# Reading the barrel-top site: an antibody Fv against an outer membrane beta-barrel protein

The target is an outer membrane beta-barrel protein from Niabella. The binder is an antibody Fv, with a heavy chain (HC) and a light chain (LC). The site sets a mixed chemical problem: a greasy patch of isoleucine, leucine, valine and proline lies beside lysines, arginines, acids and exposed loop backbone. A binder has to cover the oily part without leaving polar groups unpaired around it.

Every structure here, and every effect on binding, comes from computation rather than from an experiment. Residues are numbered sequentially along each chain, not by an antibody scheme. "The reference" always means the best design so far.

Target sequence: MTKKYLLLTIAIACCYPSHAQIFEPDYSKLRVAVSGGYAYRLGKKPSGDPYFRDISQGPVFNAGLIYFFNSKHGLGADYSLFSTAGSLASPSVLSNIKIAYFGASYHFRQPVFNEKAEWLSGIGVGYIGYRDQGWIDRVEGTIKGGSVGTFLATGIDFKIVKGLSAGIDINLYGGSLSSITRNGSTTELEGDNRESLTRVESVAGLRYNF

Starting Fv, the first reference: VH: EVQLVESGGGLVQPGGSLRLSCAASGFTYILRIIHWVRQAPGKGLEWVGWIIFIVDSTDYADSVKGRFTISADTSKNTAYLQMNSLRAEDTAVYYCARDQPALDYWGQGTLVTVSS VL: DIQMTQSPSSLSASVGDRVTITCRASQDIRSYLAWYQQKPGKAPKLLIYSASSLQSGVPSRFSGSGSGTDFTLTISSLQPEDFATYYCQQNYKRPLTFGQGTKVEIK

In silico complex, binder last:
């Protein structure tokens, strides 16, 4: 379903520049956004177990900044923090997992609904990091890892008052751990044993345009 | 796909030693736990011990404690069972199994025979 | 150590029968119980984990129930491929322990 909108976004973008507008209207140059929502990790996981289900989903907080160098195109910085937790009794495992993304992005925006709303799409690259702070078999420790992260977003902002909008986004973050570090020891994760950091999320929040 | 393959079984004299290997692949979770479970001919299942790869934590059944050692090579995703001071009652098919959160995948087993 | 006692040690049944196997733990293991099926010459296969959760790929005729110390595996309509030995196993505390097994045979 989202693939259709991505393809439509690309097609519209390709056709728009041929539209010779006599004047660019005044446009906001800076967009600051905060959002919250819920995410699901898309990596393989063992079926059916509450622990593995719990650590594969959770709340997310996003913050972002976009500078638009014309009415449609901008460059931005994006941050997303996914948090979840779970526990097992045997072996005794307590997991407190955070997966954070930070990166640079390109964004496109298009007025819709008679300029009462804006459709936005984004693509980016950055760093995505994994942190699990807890216990494994009574041994306290923090598991850390990271990789190159990727970011894909689409969403819509609805204007409320001058400068203020409310919006909904669907985002995809990608990453894969080839190694982890715990208490000074590094473990390699190779081939099929890599830990996926890929997740899809749905968020809603507020935007301020200057 | 998850696969576990045991190797290293065979015939050994009482008091001897033998090392079993369990090559694992297809894990989809960072916490990797391998158990050793044995079954004497015509008998039930007996837990031998386990290893938690990431913390190198092991534990053993009382019947093998002090004689058996479980270790792992995390880069090869392989667990080992070093069996020393073997006794006739250690004769069994030895299985390795993954724990997520129960023993959901087992290897085919390798036979260890301790006999004069 | 937690002792696991299965009942019965063996049973005979016909295709289509409802079969019930019980497992008793010597102390409270909450719901940390698994059921395995083993056919001759083969490795055990996980059927039920967490007392009542059906493992992926296991037919719905298998079900588990119970908590605390008393647990039951039920096969609602026995099929030819279900003649095997069944083991319960607690995974609440180390050492992990198995029941002695229940052999289900053709009548």
């Amino acid at each position: 379903m989202t693939k259709k909108y991505l393809l439509l976004t690309i097609a519209i973008a390709c056709c728009y520049p041929s539209h010779a507008q006599i004047f660019e209207p005044d446009y906001s140059k800076l967009r600051v956004a905060v959002s919250g929502g819920y995410a699901y990790r898309l990596g393989k996981k063992p079926s059916g177990d509450p622990y593995f289900r719990d650590i594969s989903q959770g709340p997310v907080f996003n913050a972002g900044l976009i500078y638009f160098f014309n009415s449609k195109h901008g460059l931005g910085a994006d941050y997303s923090l996914f948090s979840t937790a779970g526990s097992l009794a045997s072996p005794s495992v307590l997991s407190n997992i955070k997966i954070a993304y930070f990166g640079a992005s390109y964004h496109f925006r298009q007025p819709v609904f008679n300029e009462k709303a804006e459709w936005l799409s984004g693509i980016g690259v950055g760093y995505i990091g994994y942190r699990d702070q807890g216990w494994i078999d009574r041994v306290e420790g923090t598991i850390k890892g990271g990789s190159v992260g990727t970011f894909l977003a689409t969403g819509i902002d609805f204007k409320i008052v001058k400068g203020l909008s409310a919006g909904i986004d669907i985002n995809l973050y990608g990453g894969s751990l080839s190694s982890i570090t715990r208490n000074g020891s590094t473990t390699e994760l190779e081939g099929d044993n890599r830990e996926s950091l890929t997740r899809v999320e749905s968020v809603a929040g507020l935007r301020y345009n200057f | 796909e998850v696969q576990l393959v045991e190797s290293g079984g065979g015939l050994v004299q009482p008091g001897g030693s033998l090392r079993l290997s369990c090559a694992a692949s297809g894990f989809t979770y960072i916490l990797r736990i391998i158990h050793w479970v044995r079954q004497a001919p015509g008998k039930g299942l007996e837990w031998v011990g386990w290893i938690i790869f990431i913390v190198d934590s092991t534990d053993y059944a009382d019947s093998v404690k002090g004689r058996f050692t479980i270790s792992a090579d995390t880069s090869k995703n392989t667990a080992y069972l070093q069996m020393n001071s073997l006794r006739a009652e250690d004769t069994a098919v030895y299985y390795c199994a993954r724990d997520q959160p129960a023993l959901d995948y087992w290897g085919q087993g390798t036979l260890v025979t301790v006999s004069s | 150590d937690i002792q696991m006692t299965q009942s019965p040690s063996s049973l005979s049944a016909s295709v289509g029968d409802r079969v019930t196997i019980t497992c008793r733990a010597s102390q409270d293991i909450r719901s940390y119980l698994a059921w395995y099926q083993q056919k001759p010459g083969k490795a055990p296969k996980l059927l039920i984990y967490s007392a009542s959760s059906l493992q992926s790929g296991v037919p719905s005729r298998f079900s588990g129930s119970g908590s605390g110390t008393d647990f039951t595996l039920t096969i609602s309509s026995l099929q030819p491929e279900d003649f095997a030995t069944y083991y319960c196993q607690q995974n609440y505390k180390r050492p992990l322990t198995f029941g002695q097994g229940t052999k289900v045979e053709i009548k």

In the starting model, HC I30, I52, I54 and V55 cover target I136, I143, I180 and L189, while HC I33 and W50 lie against target P91. Around them, HC Y29 hydrogen-bonds target Y51, HC S57 hydrogen-bonds target D137, and LC R94 forms a salt bridge with the same D137.

## The heavy-chain face: CDR-H1 and CDR-H2

The first mutant combines HC T28→N, HC R32→Y, HC V55→I and LC Y92→F. In the reference, T28 rests against target K44, R32 grazes T187, E188, L189 and N193, V55 covers I136 and R182, and Y92 brushes S90. For this combination, predicted binding to the target is lower, and the reference stays. The model settles on no trustworthy placement, so there are no new contacts to read. Losing arginine's positive charge near E188 is one possible cause among four.

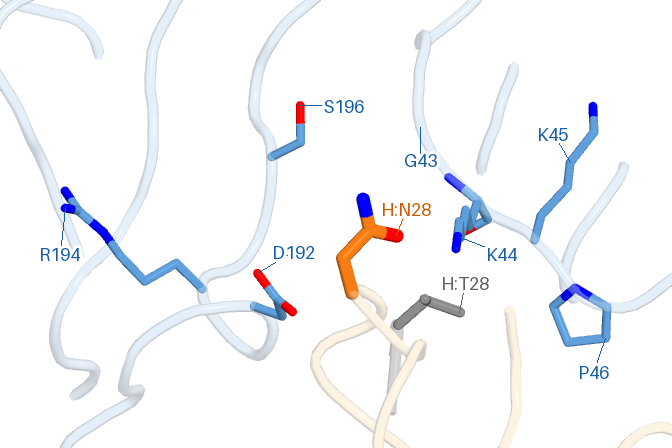
HC T28→N near target K44 and its neighbors, with the old side chain in gray, the new one in orange and the target's residues in blue. Throughout, dashed lines are the polar contacts of just the one model drawn; some don't hold up in repeat predictions, and the text doesn't count them.

The next mutant carries HC Y29→L, HC I52→V, HC D99→E and LC L96→I. Y29 hydrogen-bonds Y51 and also covers F52 and I55; I52 sits on P91, I136 and D137; D99 and LC L96 each graze S90. The modeled complex suggests that this set, versus the reference, loosens binding to the target, so it is dropped. Again the pose is not reliable. Leucine cannot replace tyrosine's hydrogen bond to Y51, which may contribute, but the mutations are not separated.

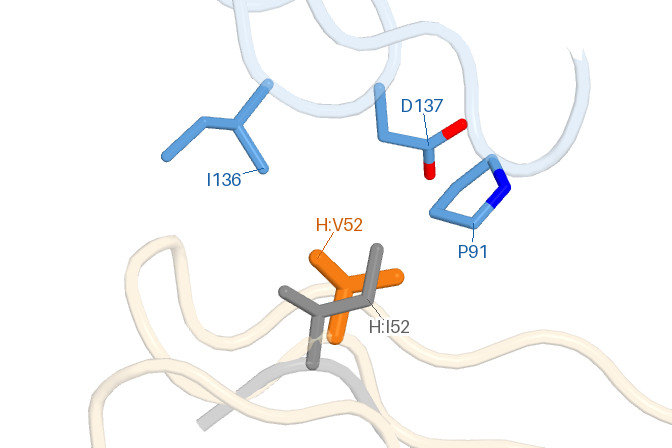
HC I52→V beside target P91, I136 and D137, with the variant laid onto the earlier design's pose.

A third mutant pairs HC F27→Y with LC S56→R. F27 makes a hydrogen bond to N193 through its backbone, and S56 has no lasting contact with the target. The annotation for the pair reads as a neutral change in predicted binding, and the reference is kept. The pose shifts, Y27 now only skims N193, and R56 still meets nothing steady. The lost backbone bond has no visible cost, and the contacts do not say why.

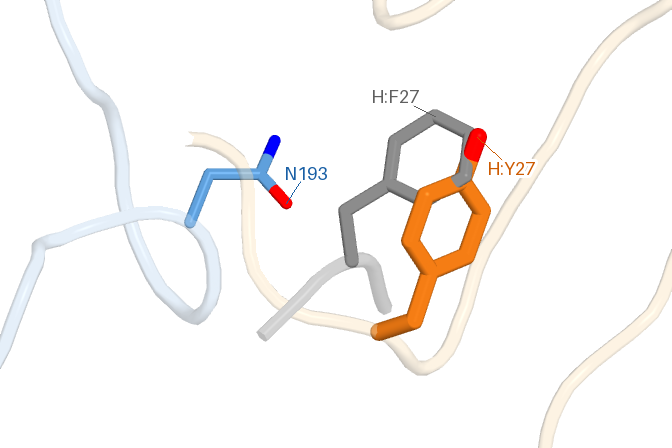
HC F27→Y near target N193.

Now HC R32→S, HC W50→K, HC V55→E and HC D99→T are changed together. R32 and D99 make only light contacts, R32 along T187 to N193 and D99 at S90, whereas W50 lies against P91 and V55 against I136 and R182. The interaction made by this mutant is predicted to lose strength against the reference, which stays in place. No dependable pose emerges. Lysine and glutamate put charge where tryptophan and valine made largely nonpolar contact, a plausible but unproven reason.

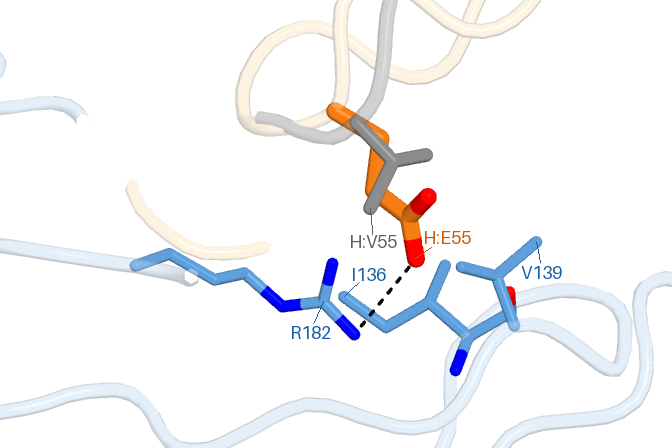
HC V55→E near target I136, V139 and R182.

## The D137 salt bridge and the tip of CDR-H3

LC R94→Y is tested alone. The arginine forms a salt bridge with target D137. For this mutation, predicted binding is probably lower, a verdict with some doubt, and the reference is unchanged. The new contacts cannot be read with confidence. Tyrosine carries no positive charge to pair with D137, which is the likely reason.

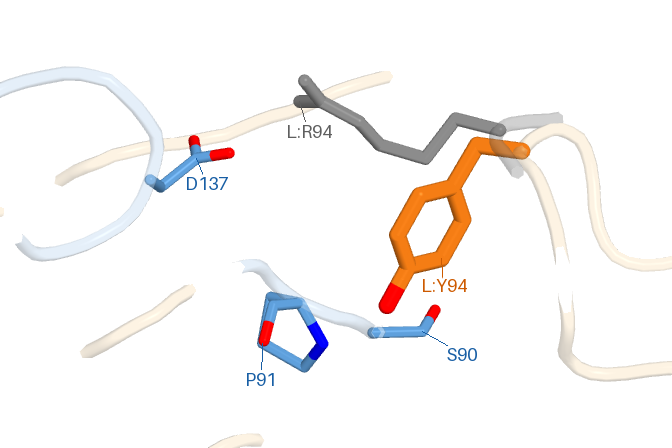
LC R94→Y near target S90, P91 and D137.

HC Q100→E is also a single mutation. Q100, in CDR-H3, rests against target P46. The modeled complex suggests that Q100→E, versus the reference, tightens binding to the target, and it becomes the new reference. Oddly, E100 has no steady partner on the target, and the whole pose shifts. The contacts do not explain the gain; the change of pose may matter more than the side chain's own touch.

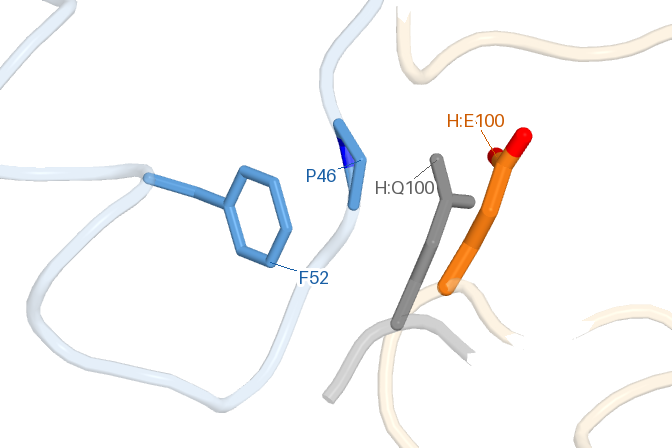
HC Q100→E near target P46 and F52.

## CDR-L3 over the target's S90 and D49 loops

LC K93→G removes a long, charged side chain that has no steady contact with the target. The annotation marks it as a worse binder by prediction, and the reference stands. G93 grazes G48, but the pose moves, and HC L31 and HC I52 both lose their hold on I136. That lost greasy contact probably accounts for part of the drop.

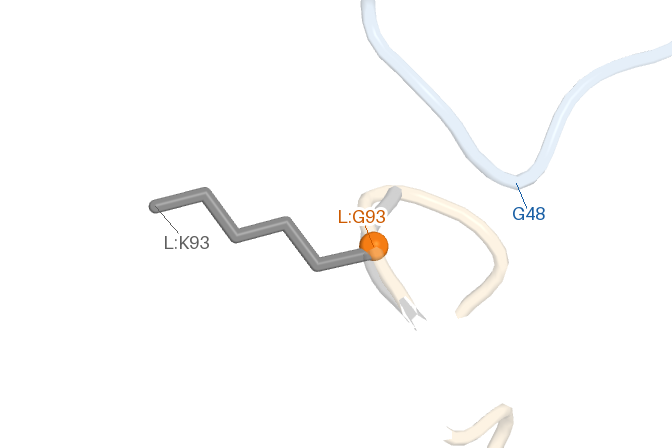
LC K93→G near target G48, with the old binder laid onto the new pose.

LC N91→Y changes a residue that only grazes target S90. The interaction made by the Y91 mutant is predicted to gain strength over the reference, and the mutation is carried forward. Y91 lightly meets both D49 and S90. Elsewhere, HC I30 reaches I143 and LC Y49 reaches D49, although LC R94 now also lies close to the like-charged R138. Tyrosine's larger side chain likely lets this loop cover more of the target.

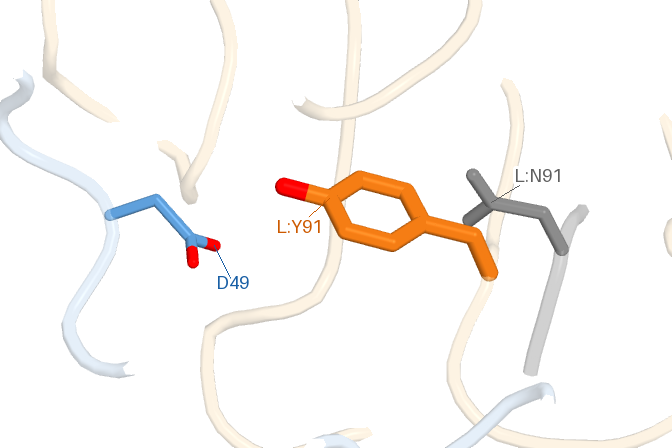
LC N91→Y near target D49.

## The greasy patch under CDR-H1 and CDR-H2

The next mutant joins HC I30→V, HC R32→T, HC I54→Y and HC S57→Y. In the current reference, I30 covers Y130, I143, I180 and E195 and makes a backbone hydrogen bond to E195. R32's side chain hydrogen-bonds the backbone of N193, I54 sits on I143 and I180, and S57 hydrogen-bonds D137. For this combination, predicted binding to the target is far lower, and the reference is retained. V30 keeps the E195 bond but covers only I143, T32 has no steady contact, Y54 moves to I180 and L189, and Y57 trades its hydrogen bond for contact with I136 and D137. Shorter side chains at 30 and 32 probably give up contact, though the loss cannot be assigned to one mutation.

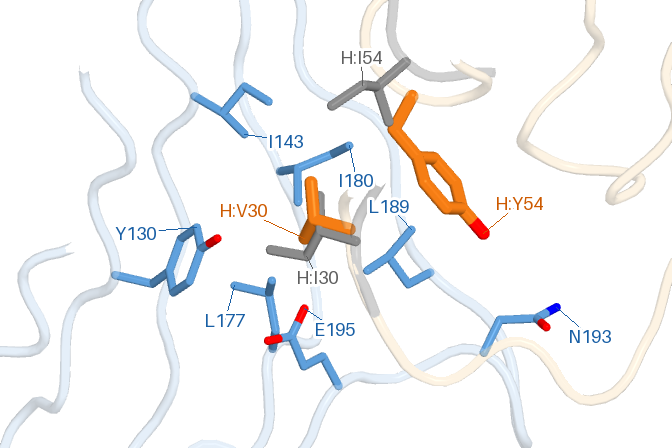
HC I30→V and HC I54→Y near target Y130, I143, L177, I180, L189, N193 and E195.

HC I54→Y appears again, this time with HC D99→L. I54 still covers I143 and I180, and D99 grazes F52 and S90. The modeled complex suggests that this pair, versus the reference, greatly loosens binding to the target, and it is not kept. Y54 leaves I143 for I180, T187 and L189, and L99 only skims S90 and P91. HC P101 also loses F52. The bulkier, partly polar tyrosine may suit this oily spot poorly, but D99→L shares the blame.

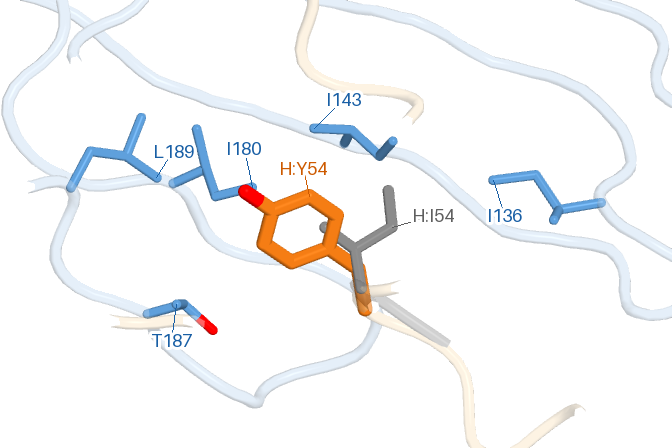
HC I54→Y near target I136, I143, I180, T187 and L189.

HC I30→L comes with HC D99→Q. I30 has the contacts described above, backbone bond to E195 included, and D99 still only grazes F52 and S90. The annotation marks the pair as a better binder by prediction, and both mutations enter the reference. L30 keeps Y130, I180 and E195 in contact but gives up I143 and the backbone bond. Q99's side chain hydrogen-bonds the backbone of S90, and HC L31 reaches Y51. That new polar bond is a reasonable source of the gain, though I30→L is not tested apart from it.

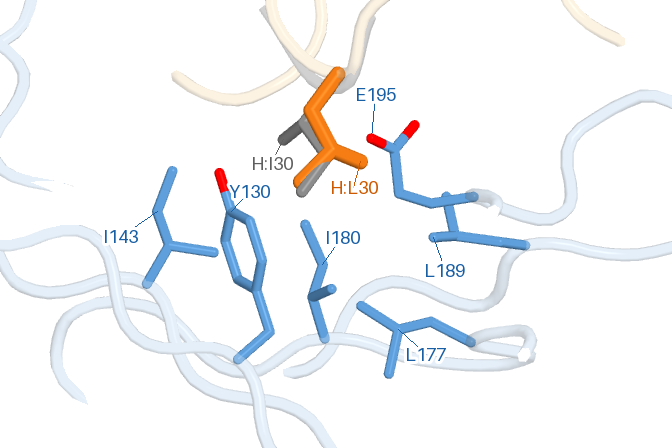
HC I30→L near target Y130, I143, L177, I180, L189 and E195.

The following mutant changes HC I33→Y, HC I52→M, HC I54→V and LC Y92→F. I33 lies against P91; I52 against P91, I136 and D137; I54 against I143 and I180; and LC Y92 against A89. The interaction made by this mutant is predicted to lose a great deal of strength against the reference, which remains. Y33 adds V93 to P91, but M52 keeps only I136, V54 keeps only I180, and F92 merely skims A89 and S90. HC L31 also loses Y51 and V93. Thinner nonpolar cover is the likely theme, with no single mutation identified.

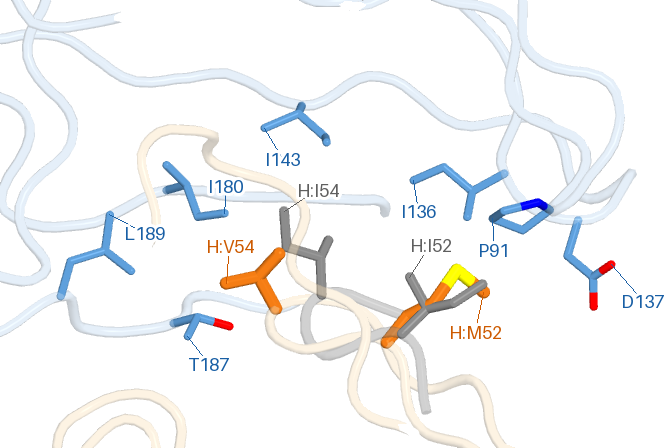
HC I52→M and HC I54→V near target P91, I136, D137, I143, I180, T187 and L189.

## LC position 94 and the CDR-H3 turn

LC R94→D reverses the charge at a residue that pairs with D137 but also sits near R138. For this mutation, predicted binding to the target is steady, and the reference does not change. D94 gives up the salt bridge and hydrogen-bonds S90 instead. The new bond, together with relief from the like charge of R138, may offset the lost pairing.

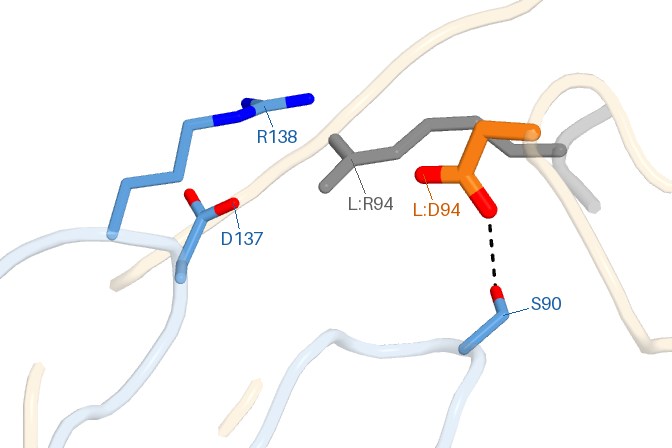
LC R94→D near target S90, D137 and R138.

LC R94→D returns alongside HC D56→G, HC P101→A and HC A102→G. D56 and A102 have no steady contact with the target, P101 lies against D49 and F52, and R94 is as before. The modeled complex suggests that this set, versus the reference, tightens binding to the target, and all four mutations are carried forward. A101 now meets G48, G102 makes a backbone hydrogen bond to D49, and D94 again bonds S90. HC Y29's side chain hydrogen-bonds the backbone of F52, while HC L30 regains I143. Since R94→D alone is neutral, the gain seems to need the heavy-chain mutations; smaller residues may let the CDR-H3 turn sit closer to the loop at G48 and D49.

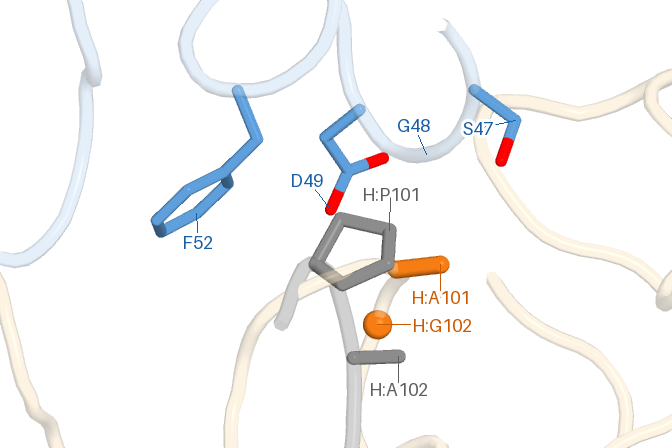
HC P101→A and HC A102→G near target S47, G48, D49 and F52.

## CDR-L3 again, and the N193 edge

LC K93→G is now made in the updated reference, where K93 grazes S90. The annotation reads as a neutral change in predicted binding, so the reference stays. G93 grazes S90 just as the lysine does, and the one recorded loss is LC Y49's contact with D49. The same mutation is predicted to be harmful in the earlier reference, where contacts at I136 disappear; here they hold, which may be the difference.

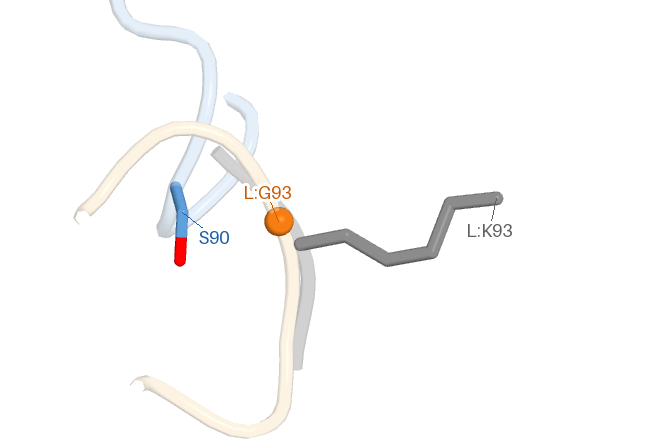
LC K93→G near target S90.

HC R32→M tests the arginine alone. R32 hydrogen-bonds N193 and rests against it. The interaction made by the M32 mutant is predicted to lose strength against the reference, which is kept. M32 has no steady contact. HC Y29 also loses its bond to the backbone of F52, and HC E100 its backbone pairing with D49. Methionine's nonpolar side chain cannot replace the hydrogen bond to N193, the likeliest reason for the drop.

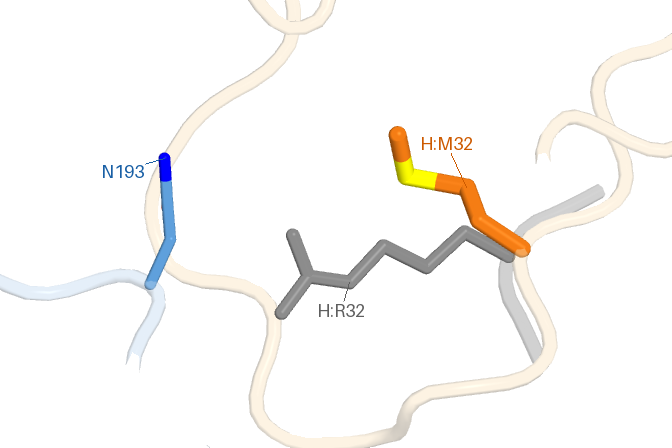
HC R32→M near target N193.

## The resulting design

The best design overall is the reference that combines HC Q100→E, I30→L, D99→Q, D56→G, P101→A and A102→G with LC N91→Y and R94→D. Its interface is modeled with confidence, and its predicted binding is far stronger than that of the starting Fv.

Final Fv: VH: EVQLVESGGGLVQPGGSLRLSCAASGFTYLLRIIHWVRQAPGKGLEWVGWIIFIVGSTDYADSVKGRFTISADTSKNTAYLQMNSLRAEDTAVYYCARQEAGLDYWGQGTLVTVSS VL: DIQMTQSPSSLSASVGDRVTITCRASQDIRSYLAWYQQKPGKAPKLLIYSASSLQSGVPSRFSGSGSGTDFTLTISSLQPEDFATYYCQQYYKDPLTFGQGTKVEIK

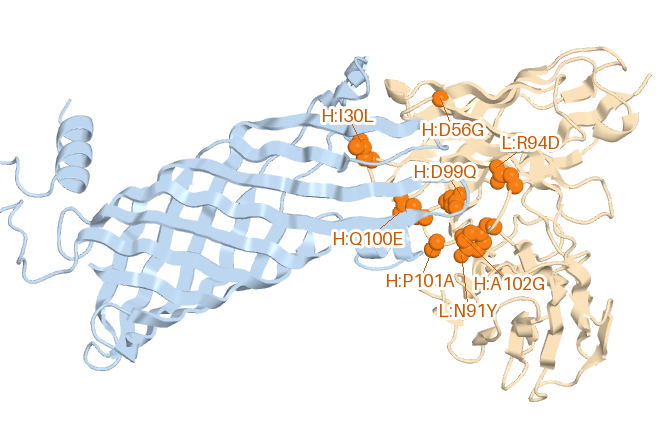
The whole final complex, with the target in pale blue, the binder in pale orange and the side chains that differ from the start as orange spheres.

## What this target wants from a binder

The predictions favor a greasy heavy-chain center. HC 30 wants isoleucine or leucine over Y130, I180 and E195, while HC 33, 50 and 52 are best left as isoleucine, tryptophan and isoleucine against P91 and I136. HC 54 favors isoleucine: tyrosine appears in two much weaker mutants and valine in one, always in company. HC V55 is also worth keeping, with the same caveat.

Around that center, the predictions favor polar groups with definite partners. HC R32 has the clearest case: methionine alone weakens predicted binding, and tyrosine, serine and threonine occur only in losing combinations. HC Y29 and S57 supply hydrogen bonds worth preserving. At HC 99, glutamine, which can bond the backbone of S90, occurs in a gaining pair; glutamate, threonine and leucine occur only in losing sets.

At the loop around G48 and D49, the predictions favor glutamate at HC 100, though its benefit is not explained by contacts, and small residues at HC 101 and 102, whose separate effects are unknown. LC 91 favors tyrosine. LC 94 tolerates arginine or aspartate, each with a polar partner, but probably not tyrosine. LC 93 depends on its surroundings and deserves retesting whenever the pose changes.

The main things to avoid are trimming or adding polarity to the greasy center, removing R32, and judging a residue only by its own contacts when a mutation can move the whole pose.